Researcher: The target is Arabidopsis thaliana Cyclin-U2-2: MAVSNSLTISPRKLRSDLYSYSYQNNSKTPLVISVLSSLIDRTLTRNERISRRALPSSGAGGKTQIFDCREIPDMTIQSYLGRIFRYTKAGPSVYVVAYVYIDRFCQTNPGFRISLTNVHRLLITTIMIASKYVEDLNYRNSYFAKVGGLETEDLNKLELEFLFLMGFKLHVNVSVFESYCCHLEREVSFGGGYQIEKALRCAEEIKSRQMIIQDPKHHHHHHQLARILL

The starting design is a 76-residue minibinder: MTEEEIEIARFDEGFERYVREVVKSDQPPEVFESKIKLLEKIVDSQGLEPEAIERLYDILARGYALVLRLMREAGL

Here is the predicted structure of the unmutated complex.
């Protein structure tokens, strides 16, 4: 049985961090990073067992091979996500949206499975795109490439290829975002089946109205449609 | 044809397909507008030559105008 630091993270703490982070000190590492790292590690282990059966699905579409790196990075998923946060300060919603993108990408490209050879490139690419969608950050791709440990030209190609393979379908509405937040809360619960209070306690409509109404310095329509409920 | 020109043509083709899907799906205009803003950020962030940026912006502008025109003229 794999036990990680995610066992010290209750569903309630995760929910609080996901929905309240922007009102708190955002210098602390979001709890979602630990949860996603654990989830991705388990997925990698499962996919490795499947890959030992040697199916041609590893090359499905051919264009997803762009995410394969030549050398597996010597860095855990937790460390990689922590590094991205340390240098970008992207909030918790960025990581949730990036996970939505990865899940959609796998569904759209059914021969593709995340693996040790592609997960780091996929993470930096989806987090970068999600940050542009969710937050009004001014980082250039060259900065993200430096953080992710790859060449700017490669990251630019990954960004465009991801966009093409997704058919430009990158919108994440509130209900989809909340569904994935609930999924992540379930992942911290031992034994599964956790759904208690999430819909009722997610007074996102109240928080959303408070954030929109109580930001008078910015009457500007400054990408509000791209902003996920926080 | 240069690698840059190939990528711009590919962007144009992919975006046009997306635009036609938006019109067929009857999506709210604000969803499409948020997509345009995201694509502008993507273009701005890649460090492209000014000419390439201008061509990509022209593609985005044409798609936006097409969406507006087709939604207005759906009853014609």
């Amino acid at each position: 049985m794999a036990v990680s630091n995610s066992l010290t993270i209750s569903p309630r703490k995760l929910r609080s961090d996901l929905y309240s982070y922007s009102y708190q000190n955002n210098s602390k590492t979001p709890l979602v990073i630990s949860v996603l790292s654990s989830l991705i590690d388990r997925t990698l282990t499962r996919n490795e067992r499947i890959s030992r059966r040697a199916l041609p699905s590893s090359g499905a579409g051919g264009k997803t091979q762009i995410f394969d790196c030549r050398e597996i990075p010597d860095m855990t998923i937790q460390s990689y996500l922590g590094r991205i946060f340390r240098y970008t300060k992207a909030g918790p919603s960025v990581y949730v949206v990036a996970y939505v993108y990865i899940d959609r990408f796998c569904q759209t490209n059914p021969g593709f499975r995340i693996s040790l050879t592609n997960v780091h490139r996929l993470l930096i690419t989806t987090i970068m795109i999600a940050s542009k969608y969710v937050e009004d950050l001014n980082y250039r791709n060259s900065y993200f490439a430096k953080v992710g440990g790859l060449e700017t030209e490669d990251l630019n190609k990954l960004e465009l290829e991801f966009l093409f393979l997704m058919g430009f379908k990158l919108h994440v509405n509130v209900s989809v975002f909340e569904s994935y937040c609930c999924h992540l809360e379930r992942e911290v619960s031992f034994g599964g089946g956790y759904q208690i209070e999430k819909a009722l306690r997610c007074a996102e409509e109240i928080k959303s109205r408070q954030m929109i109404i109580q930001d008078p310095k910015h009457h500007h329509h400054h990408h509000q449609l791209a902003r996920i409920l926080l | 044809m240069t690698e840059e020109e190939i990528e711009i043509a590919r962007f144009d083709e992919g975006f046009e397909r997306y635009v036609r899907e938006v019109v067929k799906s009857d999506q709210p205009p604000e969803v499409f507008e948020s997509k345009i803003k995201l694509l502008e950020k993507i273009v701005d962030s890649q460090g492209l030559e000014p000419e390439a940026i201008e061509r990509l912006y022209d593609i985005l502008a044409r798609g936006y105008a097409l969406v507006l025109r087709l939604m207005r003229e759906a009853g014609l």

Where does it sit?

Modeller: Its first two helices cover a hydrophobic patch around target L163, F164, F168 and L170, bordered by charged residues. All structures and changes in binding described here are predictions, not measurements.

Researcher: The first round is V to I at position 31, in binder helix 2, where valine rests against target H171. What happens?

Modeller: Predicted affinity decreases sharply, so valine stays. Isoleucine touches target H171 and L230, while binder F15 loses target F168 and binder L39 loses target L163. The extra bulk may disturb packing in this sequence.

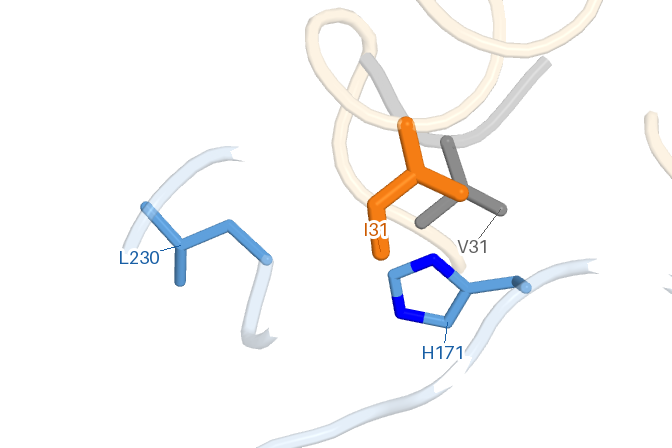
V to I at position 31 beside target H171 and L230, with the old side chain gray, the new orange and target residues blue. The close-ups each come from a single predicted structure, whose polar contacts are dashed; a bond that most other predictions lack is treated as absent in the text.

Researcher: What about R to W at position 10? This helix 1 arginine forms a salt bridge with target E161, leans on F164 and lies near the like-charged K63.

Modeller: The modelled interaction gets much weaker, and the edit is dropped. The binder cannot be placed reliably, so losing the salt bridge is only a plausible cause.

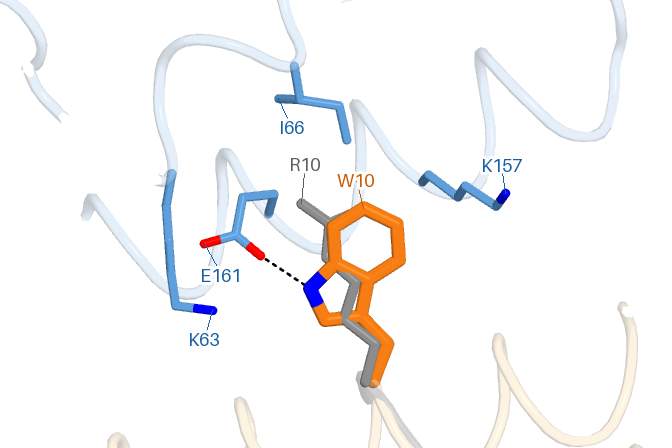
R to W at position 10, with the old binder overlaid on the new pose, near target K63, I66, K157 and E161.

Researcher: And R to Y at position 10 with Y to N at position 18? Binder Y18, also in helix 1, lies against target F168 and K169.

Modeller: Predicted binding is probably reduced, and neither is kept. Binder Y10 hydrogen-bonds to target E161, and binder N18 to target T108 and the M166 backbone. The pose shifts, taking binder F11 and F15 off target F168, which may outweigh those bonds.

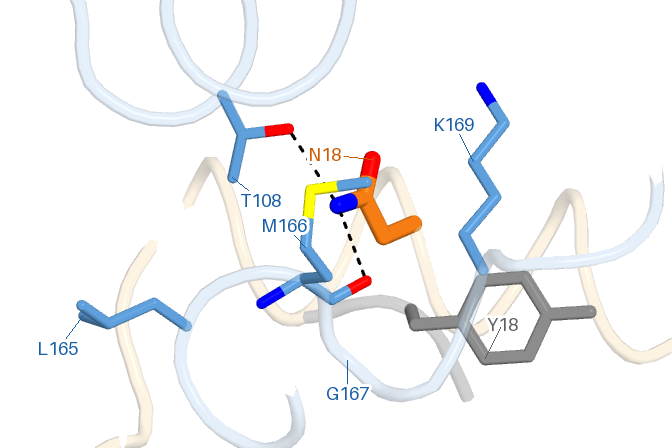
Y to N at position 18, with the old binder overlaid on the new pose, near target T108, M166 and K169.

Researcher: Next comes Y to F at position 18 with K to R at position 37, a helix 2 lysine with no lasting target contact.

Modeller: Predicted affinity increases slightly, making this the parent sequence. Binder F18 keeps tyrosine's contacts with target F168 and K169, suggesting the hydroxyl is dispensable. Binder R37 finds no regular partner, and the contacts do not explain the gain.

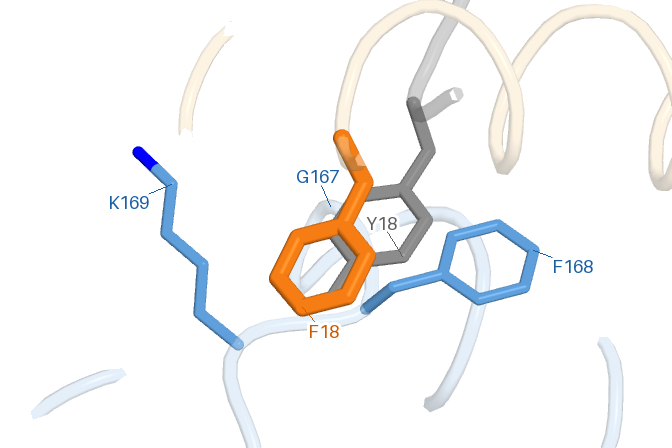
Y to F at position 18 beside target G167, F168 and K169.

Researcher: What does F to L at position 18 do, replacing that ring on target F168 and K169?

Modeller: Predicted binding is reduced, so phenylalanine stays. Leucine touches target F168 and L230 in a shifted pose, and binder E21 loses its salt bridge to target K169. A flat ring may support that lysine's hydrocarbon stem better than a branched chain.

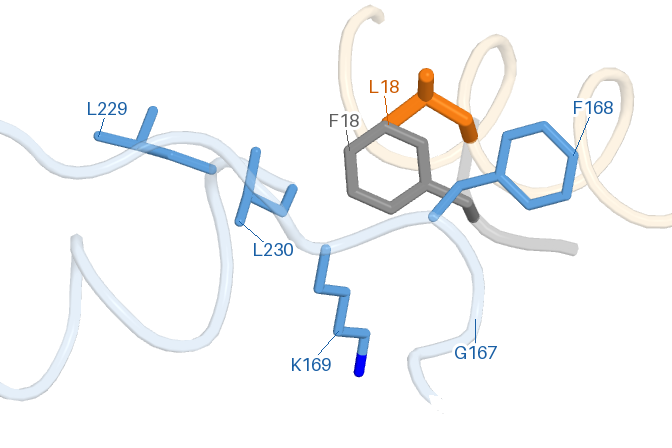
F to L at position 18 beside target F168, K169 and L230.

Researcher: Consider E to W at position 21 with S to Q at position 34. The glutamate pairs with target K169, and the serine grazes target H171.

Modeller: The modelled interaction gets weaker, and both are discarded. Tryptophan lies against target K169 and L230, while glutamine still only brushes H171. The added packing may not repay the lost charge pair, though neither edit is isolated.

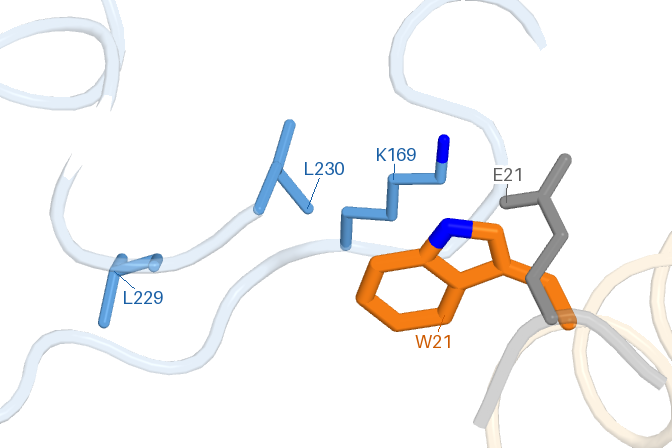
E to W at position 21 beside target K169, L229 and L230.

Researcher: How about L to K at position 68, in helix 3, where leucine makes no consistent target contact?

Modeller: Predicted binding is improved, and binder K68 joins the parent sequence. It does not engage the target either, so contacts offer no explanation. Lysine might simply suit that part of the binder better.

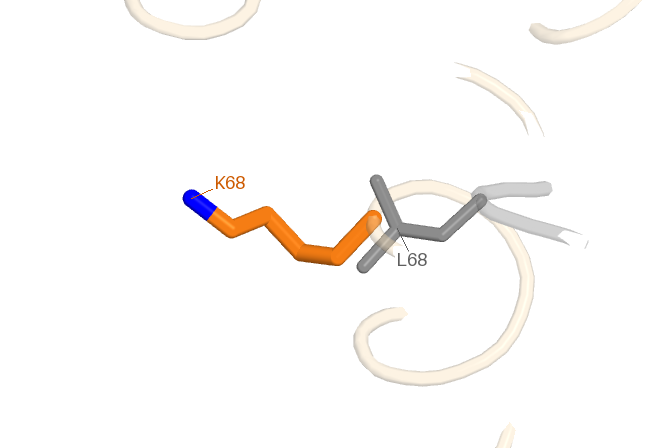
L to K at position 68, with no target residue close enough to draw.

Researcher: Now F to V at position 11 with Q to N at position 46. The phenylalanine covers target L163, F164 and F168. The glutamine touches target L160 and hydrogen-bonds to N156 and E159.

Modeller: Predicted affinity decreases greatly, so neither carries forward. No dependable pose emerges. Valine may be too small to cover the hydrophobic patch, but the shorter asparagine could also contribute.

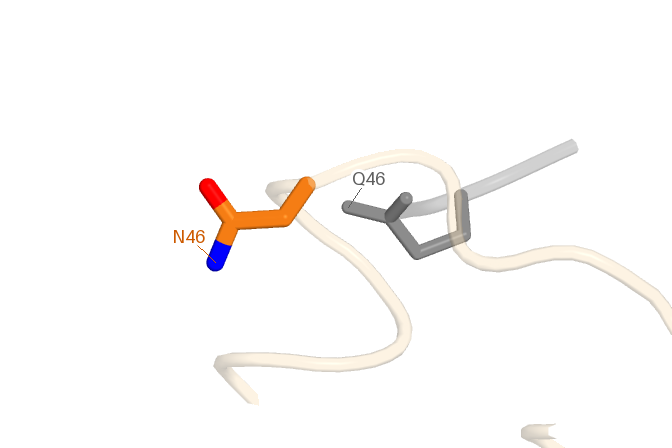
Q to N at position 46, with the old binder overlaid on the new pose and no target residue near enough to draw.

Researcher: What of F to W at position 18, again on target F168 and K169, with E to R at position 54, which has no stable target partner?

Modeller: Predicted binding is reduced, and the parent sequence stands. Tryptophan retains target F168 but loses K169, while binder R54, in helix 3, remains unengaged. The larger ring may fit poorly, although the charge reversal could matter too.

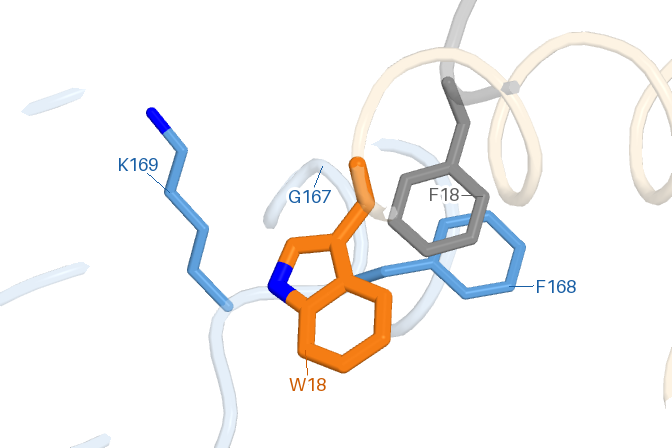
F to W at position 18 beside target G167, F168 and K169.

Researcher: Then I to K at position 6 with K to I at position 35? Binder I6 has no persistent target contact, and binder K35 rests on target H171.

Modeller: The modelled interaction gets stronger, and both enter the parent sequence. Binder I35 meets target L170 as well as H171, and binder L38 gains target I129. Binder K6 stays unengaged. Better hydrophobic packing along helix 2 is plausible, but the credit belongs to the pair.

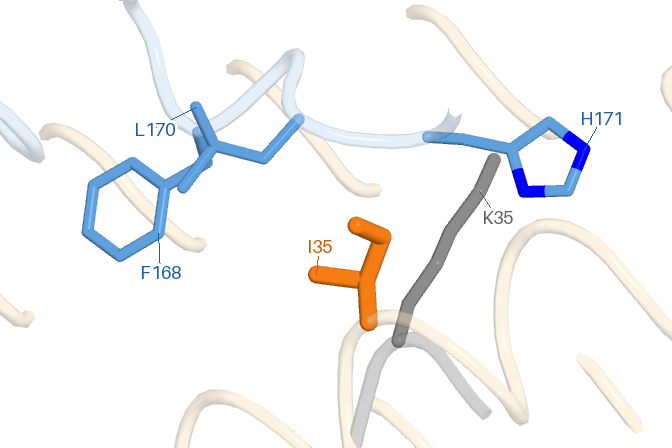
K to I at position 35 beside target F168, L170 and H171.

Researcher: Take I to E at position 35 with Q to M at position 46. These replace the isoleucine on target L170 and H171 and the glutamine on target N156, E159 and L160.

Modeller: Predicted binding is essentially unchanged, and neither is adopted. Glutamate touches target L170 and hydrogen-bonds to the backbone there and at H171. Methionine keeps only target L160. Bonds gained at one position may offset those lost at the other.

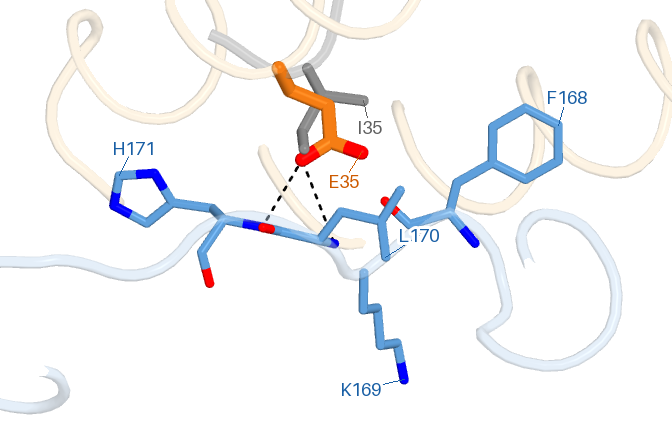
I to E at position 35 beside target F168, K169, L170 and H171.

Researcher: And E to D at position 7 with G to Y at position 14? The glutamate skims target L160 and F164, and the glycine hardly reaches target F168.

Modeller: Predicted affinity stays about level, so the parent sequence is retained. Aspartate remains peripheral, while tyrosine settles against target F164 and F168. However, binder F11 loses target L163 and binder E21 loses its salt bridge, perhaps cancelling any benefit.

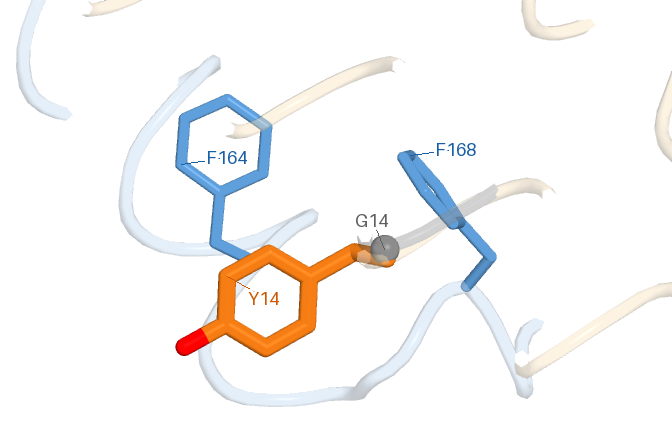
G to Y at position 14 beside target F164 and F168.

Researcher: What follows from R to F at position 10 with F to V at position 18? The arginine contacts target K63, E161 and F164, and the old ring contacts target F168 and K169.

Modeller: Predicted binding is greatly reduced, and both are dropped. The binder shifts, putting its F10 on target L160, E161 and F164, and its V18 on target F164, G167 and F168. Salt bridges to target E161 and K169 vanish, and binder F11 leaves target L163 and F168. Those losses probably outweigh the new packing.

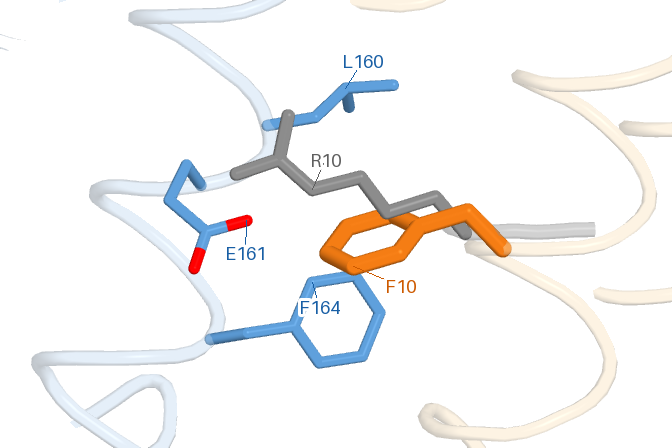
R to F at position 10, with the old binder overlaid on the new pose, near target L160, E161 and F164.

Researcher: How does V to I at position 31 fare in the present parent sequence, where valine still touches target H171?

Modeller: Predicted binding is about unchanged, and valine stays. Isoleucine keeps target H171, without the packing losses of the first round. Its earlier penalty therefore seems to depend on the surrounding sequence.

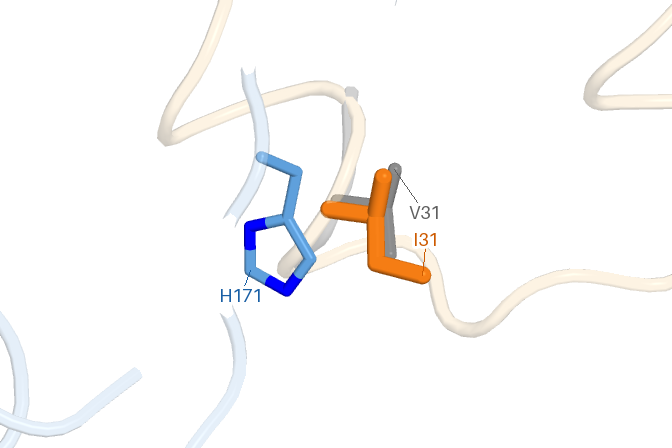
V to I at position 31 beside target H171.

Researcher: Which design ranks highest overall?

Modeller: The one carrying K6, F18, I35, R37 and K68, with predicted binding greatly improved over the start and a confidently modelled interface: MTEEEKEIARFDEGFERFVREVVKSDQPPEVFESIIRLLEKIVDSQGLEPEAIERLYDILARGYALVKRLMREAGL

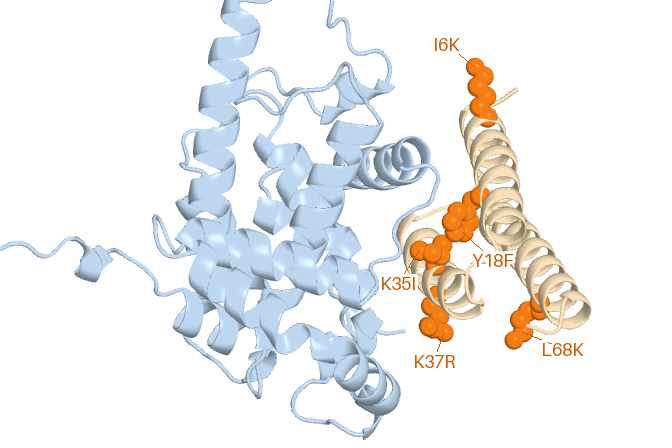
The final complex, with the target pale blue, the binder pale orange and side chains differing from the start as orange spheres.

Researcher: What does this target want from a binder?

Modeller: The predictions favor a hydrophobic centre with complementary charges alongside. In helix 1, binder F11, F15 and F18 gather around target F168, while binder R10 and E21 pair with target E161 and K169. In helix 2, binder V31, I35, L38 and L39 supply aliphatic packing around target L163, L170 and H171, though glutamate at 35 is tolerated alongside methionine at 46. Binder K41, S45 and Q46 hydrogen-bond to the polar edge around target K132 and E159.

The predictions favor a six-membered aromatic ring at position 18 and argue against aromatics at 10. On the evidence of paired edits only, they also discourage shrinking binder F11 or giving up the charge at 21. New contacts seem to offer little when they displace the central packing or salt bridges.